# Designing a minibinder for a Cytophagales response regulatory domain-containing protein

Target sequence: MKILYIEDNNINRLVFETLLSPKAEVACAETGPIGLDLAMKECYEIVVIDLNLNDPEMDGFDVIRTLKDDKYDLRCSSKLYALTSYVGTEWEEKCLEAGFDGFFNKPLDPNKILENHQLND

Starting binder sequence: GFEELFKGRSYEGLFALANNALENLIGLRRRRAKSTSKKERARLKEKERYYAQLYVETARRGQEEQRRAAQ

The predicted pose of the binder on its target:
Amino acid sequence: MKILYIEDNNINRLVFETLLSPKAEVACAETGPIGLDLAMKECYEIVVIDLNLNDPEMDGFDVIRTLKDDKYDLRCSSKLYALTSYVGTEWEEKCLEAGFDGFFNKPLDPNKILENHQLND
Amino acid sequence: GFEELFKGRSYEGLFALANNALENLIGLRRRRAKSTSKKERARLKEKERYYAQLYVETARRGQEEQRRAAQ
């Protein structure tokens, strides 16, 4: 199983990779553009997108919009999850409207992503 | 789990514990980057996973306790 994690914070990338590397093949992307490039080149069964990438040109909603654009030919049918520190039902609604398959709040235990994926199979 | 480590801690104390776990993780990763021993590298990876898990669970618990305290 291949997982792509799009996250600008190097500590969050470190923790995610450390917890998941024994169980899944993990690729991390520091920016939205890097993440999009990776997603076009390989099949990732799961893509986790931090909504706050601290990039005024491309935040997590910009990433999901691009991935859902018909011009993007993804290598496989990926599950797209939002990861956020934002609170409130407004954010959950925005994620569903943007086309995410689900969302998680920070701090995320990445092992719960694998558990949730298995339950949905 | 980590419940015994969390016992009696305020959310400020839980966040301090989470930061300490993160410092340990970073230190272990740096030590592993300098190690050429396969046995030592494997042991460091296991310790890294322990502190990474502690970090996540402690930070989550601190966030829950902080939210409860704000109600």

All structures and binding effects described here are computed predictions, and none has been measured.

1. The binder replacements L25E/E48R/Y55E rank far worse than the starting sequence, which remains the parent. L25 originally rests against target L14, Y55 covers target V15, and E48 only grazes target T18. The variant cannot be placed reliably on the target. Putting charged glutamates against nonpolar side chains is a likely cause, since burying a charge means stripping away its water.

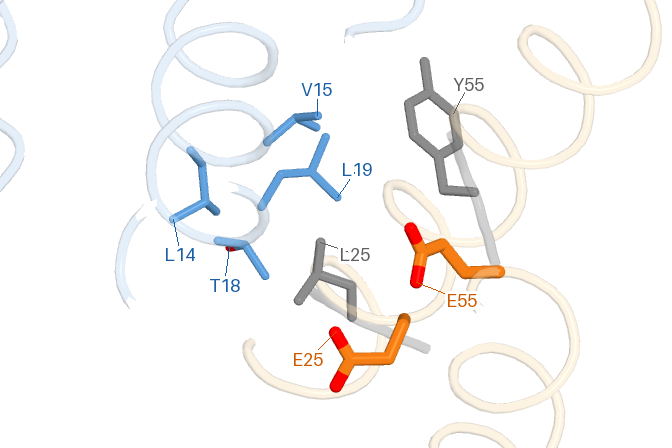
L25E and Y55E near target L14, V15, T18 and L19, with old side chains gray, new ones orange and target residues blue. Each close-up shows one of several predicted models, with close polar atoms joined by dashes; the text follows the consensus of the predictions, so the two can differ.

2. With L25A/R29Y/Q63M, computed binding goes down sharply, and the parent sequence stays. No dependable binding mode emerges. Alanine shortens the side chain that meets target L14, tyrosine displaces an arginine that hydrogen-bonds to target T18, and methionine cannot reproduce the hydrogen bond from Q63 to the backbone of target K106. Any of these could contribute.

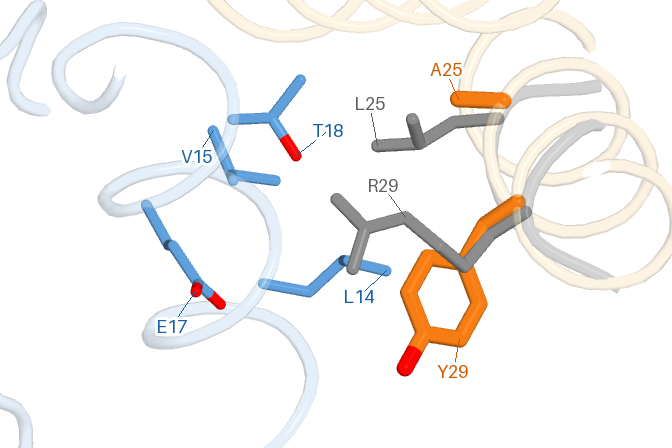
R29Y and L25A, overlaid on the parent's pose, beside target L14, V15, E17 and T18.

3. R9M/R49I/Q63H is predicted to improve binding and becomes the parent sequence. Loop position 9 has no lasting target contact either way. R49 lay against target T18 and P22, whereas I49 only brushes these and L19. H63 trades the backbone hydrogen bond for contact with target P107, whose ring offers a nonpolar surface. Elsewhere, binder Q53 gains a hydrogen bond to target N111, and A59 loosens from P107. The gain cannot be assigned to one replacement.

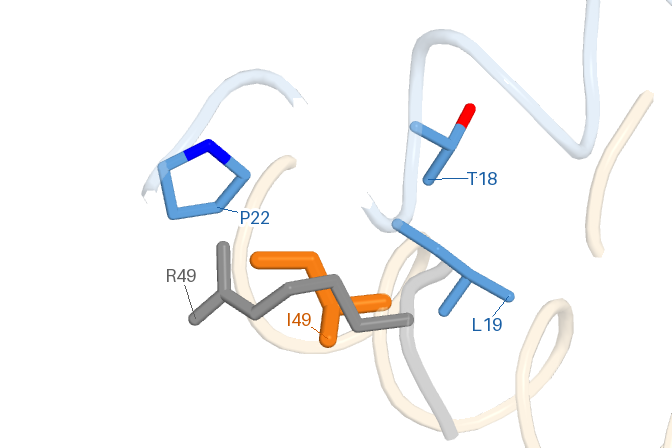
R49I beside target T18, L19 and P22.

4. L25N/E57Q/H63R ranks far worse and is discarded. E57Q removes a negative charge near target D109, which should ease repulsion, yet the complex is too uncertain to interpret. Polar asparagine may be a poor partner for target L14, or arginine may suit target P107 less well than histidine.

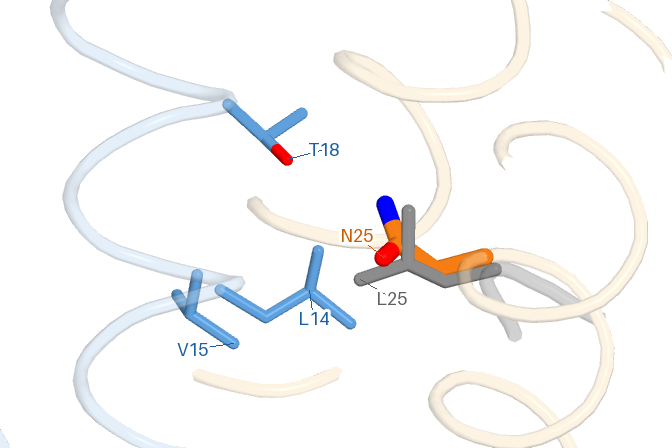
L25N near target L14, V15 and T18.

5. Computed binding goes up with F6T/L22A/A59M, and all three are carried forward. Loop position 6 stays off the interface. A22 still touches target I11, while M59 lies against target P107, which alanine hardly reached. Binder L25 and A52 gain contact with target V15, and I26 with I11. The Q53 hydrogen bond disappears, as does the close approach of binder E57 to target D109. Less bulk at 22 and more reach at 59 may together seat the helices better.

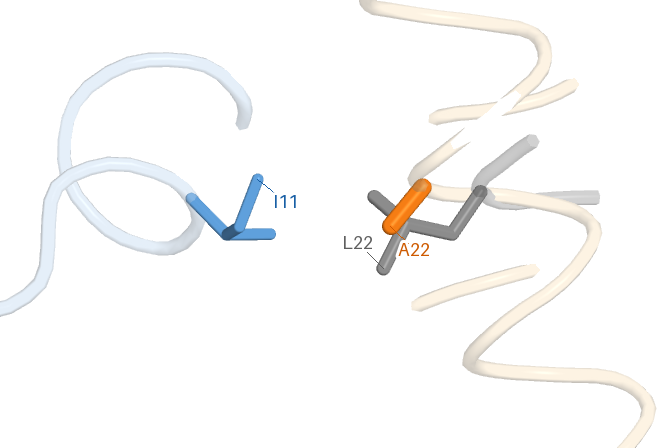
L22A beside target I11.

6. R29E/Q53L/M59F is expected to be a weaker binder, so the parent sequence stands. In the parent, R29 lies along target L14, forms a salt bridge with E17 and hydrogen-bonds to T18. Glutamate keeps only the L14 contact and carries the same charge as E17. L53 meets target L19 more fully, and F59 stays on P107, so the lost polar bonds are the likeliest explanation.

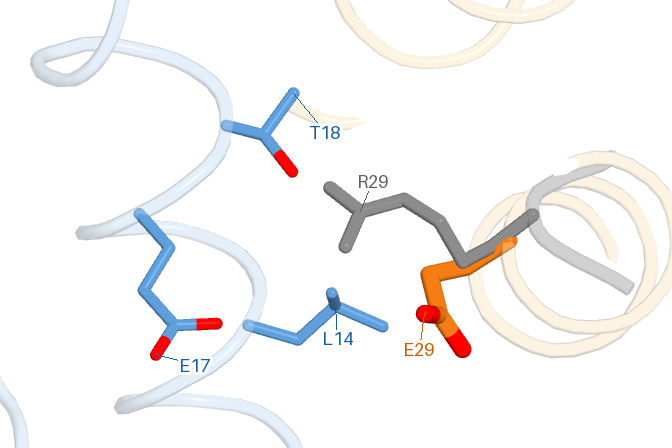
R29E with target L14, E17 and T18.

7. The design E48F/Y55T/R67K ranks far worse and is dropped. Its position on the target is unresolved. In the parent, E48 is marginal and R67 makes no persistent contact, but Y55 covers target I11 and V15 and hydrogen-bonds to N12. Suspicion falls on Y55T, because threonine keeps a hydroxyl but lacks the ring's reach and surface.

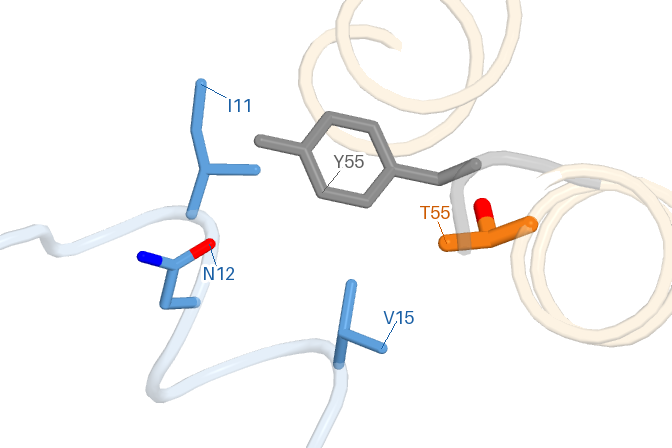
Y55T near target I11, N12 and V15.

8. R60I alone is predicted to boost binding and joins the parent sequence. Both arginine and isoleucine contact target P107, so the contacts do not explain the gain. A compact, nonpolar side chain may fit the proline ring better than a long, flexible, charged one.

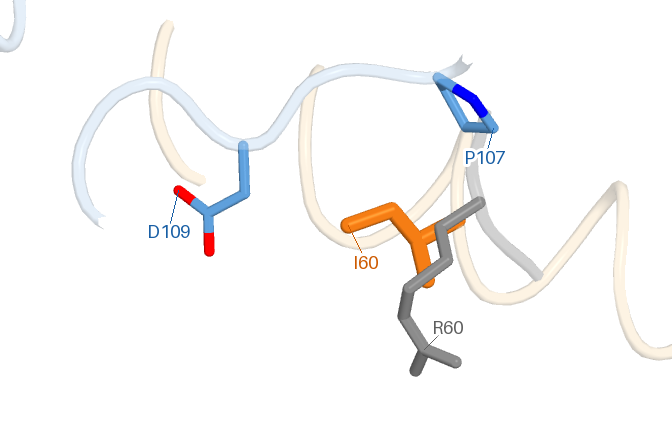
R60I beside target P107 and D109.

9. L25S/I60V/H63S is predicted to diminish binding greatly and is not kept. V60 and S63 still reach target P107, but S25 loses leucine's hold on target L14 and V15. Binder I26 moves from target I11 to L14, and E48 settles against T18 with a hydrogen bond. These new contacts apparently cannot make up for the lost nonpolar cover.

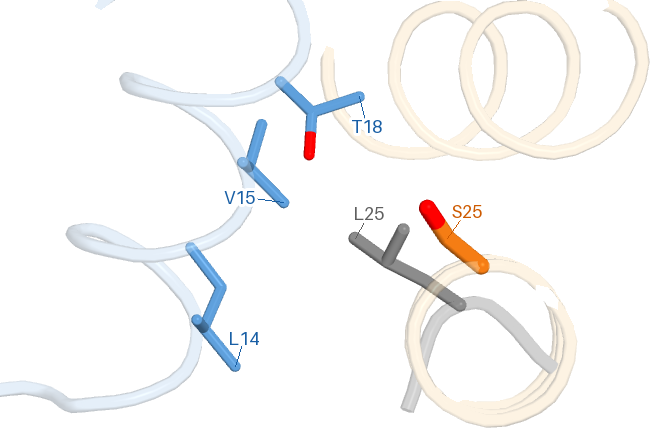
L25S near target L14, V15 and T18.

10. Under R29Y/Y55E/I60K, computed binding falls steeply, leaving the parent sequence in place. Y29 touches target L14 without bonding to E17 or T18. E55 only skims target V15, and K60 only skims P107. The binder shifts, and its A52 leaves V15. Charged side chains probably suit these nonpolar sites poorly, though their effect cannot be separated from the loss of R29.

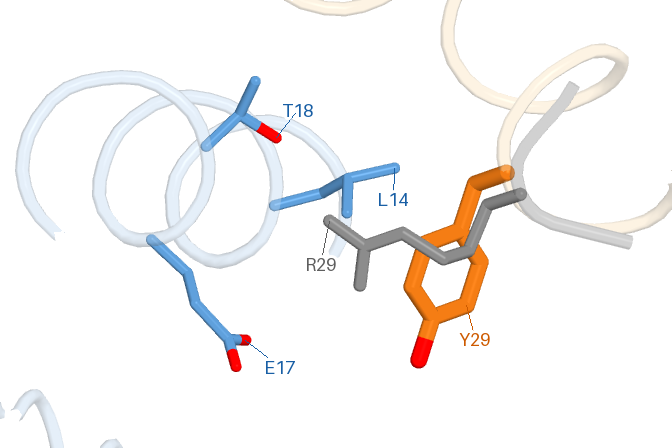
R29Y with target L14, E17 and T18.

11. A22F/R29Y/A52M ranks far worse, with no trustworthy placement, and is set aside. In the parent, A22 sits against target I11, and A52 nestles among target V15, T18 and L19. Where alanine already reaches the target, a large side chain may push the surfaces apart. The removal of R29 again complicates the reading.

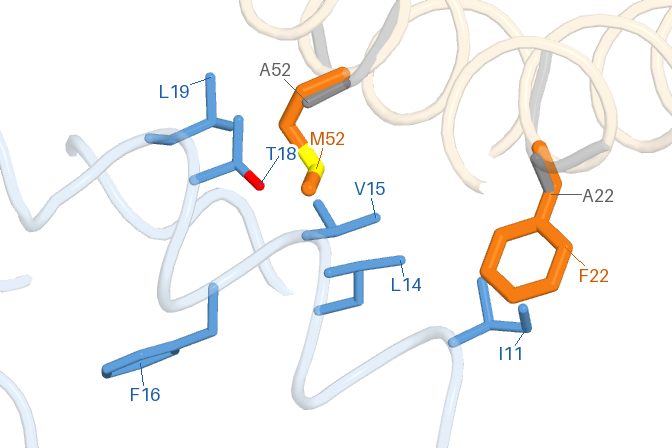
A52M and A22F, overlaid on the parent's pose, near target I11, L14, V15, F16, T18 and L19.

12. L25M/I26M/Y55Q is expected to be a much weaker binder and is not adopted. M25 preserves the contacts with target L14 and V15, while M26 meets L14 instead of I11. Q55 only grazes target I11 and V15 and makes no hydrogen bond to N12. The binder moves, separating its A52 from V15. Losing the tyrosine ring seems the likeliest cause.

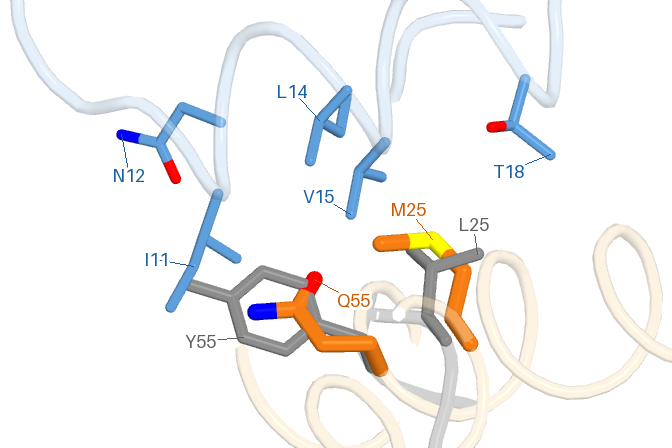
L25M and Y55Q among target I11, N12, L14, V15 and T18.

13. R29I/Y55I/I60N is predicted to impair binding severely, and the parent sequence is retained. I29 keeps only target L14, I55 keeps only V15, and N60 remains on P107. Binder L25, though unchanged, loses L14 and V15. Nonpolar contact alone seems insufficient at 29 and 55, where isoleucine offers neither the reach nor the polar tips of arginine and tyrosine.

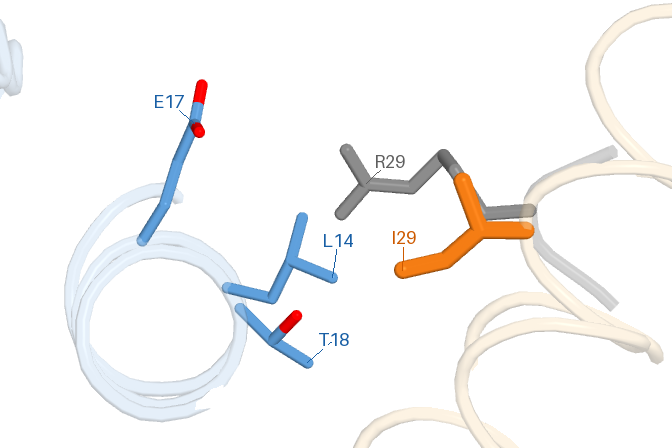
R29I with target L14, E17 and T18.

14. A52S leaves computed binding about the same, and the parent sequence keeps alanine. Serine touches the same target residues, V15, T18 and L19. The site appears to tolerate a small hydroxyl without benefiting from it.

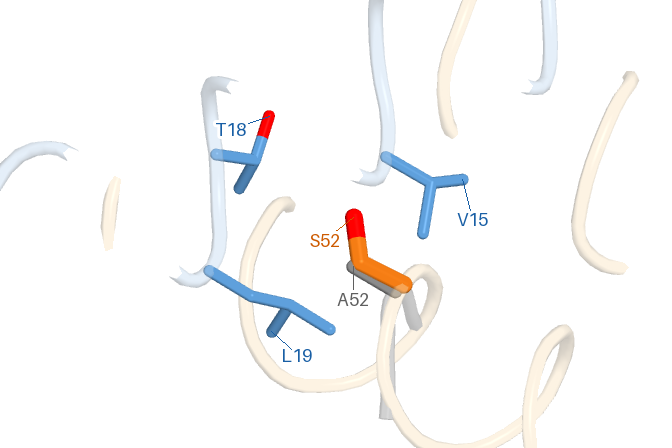
A52S among target V15, T18 and L19.

15. The combination R29Y/I49V/A52P ranks far worse and goes no further. The prediction gives no reliable arrangement of the two chains. I49 is only peripheral, but R29Y removes the charge that pairs with target E17. Proline, which lacks a backbone amide hydrogen, may also distort the binder's second helix where it meets target V15, T18 and L19.

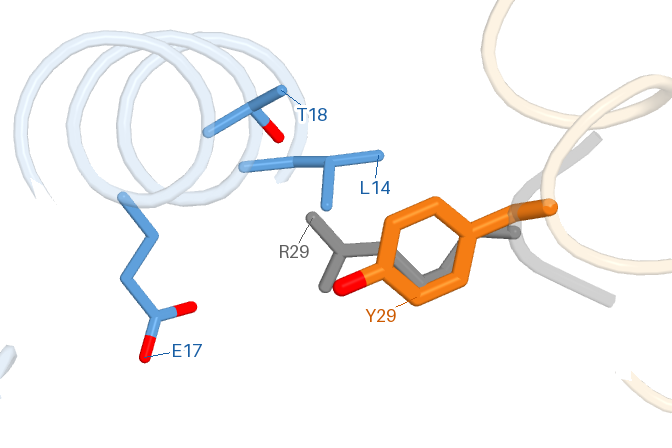
R29Y near target L14, E17 and T18.

16. With I26F, the design ranks about level with the parent sequence, which keeps isoleucine. Phenylalanine retains target I11 and extends to N10 and L14. There seems to be room for a ring here, but broader contact need not improve predicted binding.

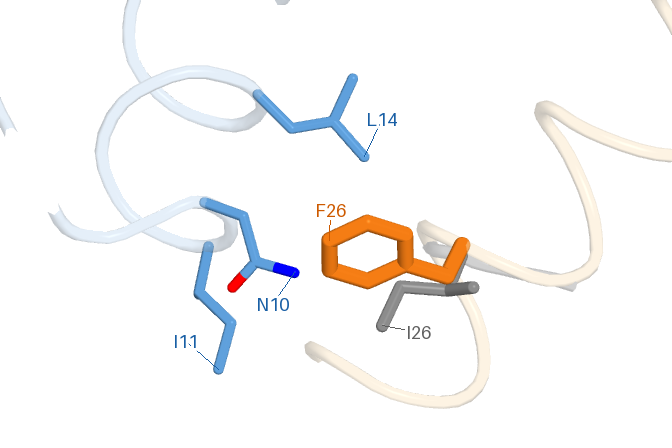
I26F beside target N10, I11 and L14.

The best sequence overall is design 8, which ranks far better than the start and has a confidently predicted interface. It carries F6T/R9M/L22A/R49I/A59M/R60I/Q63H.

Final binder sequence: GFEELTKGMSYEGLFALANNAAENLIGLRRRRAKSTSKKERARLKEKEIYYAQLYVETMIRGHEEQRRAAQ

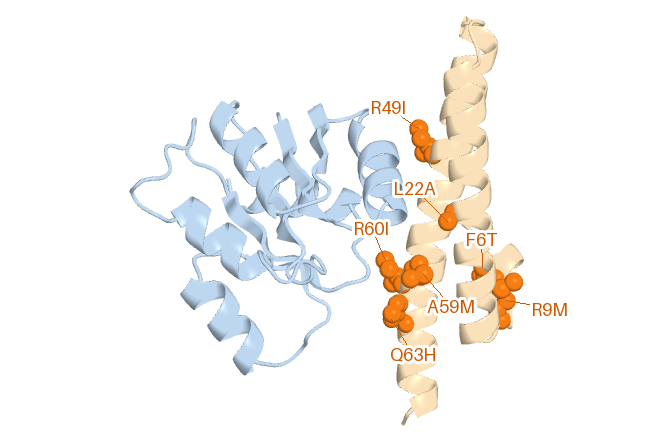
The final complex, with the target pale blue, the binder pale orange and side chains that differ from the start as orange spheres.

The predictions favor a binder that covers the target's helical patch of I11, L14, V15, T18 and L19. Binder L25 and I26 supply nonpolar bulk, and phenylalanine is tolerated at 26. R29 adds a positive tip that bonds to target E17 and T18, while Y55 combines a broad ring with a hydrogen bond to target N12. Small side chains suit the close approaches, with alanine at 22 and alanine or serine at 52. Binder Q53 and V56 rest against target L19 and D109, respectively.

Around target P107, the predictions favor nonpolar or ring-shaped side chains, namely binder M59, I60 and H63. Of these, only the benefit of I60 is shown in isolation.

The predictions argue against small or polar residues at binder position 25, any loss of R29 or Y55, bulk at 22 or 52, and proline within the second helix. These cautions come from designs with several replacements, so the cost of each one remains an inference.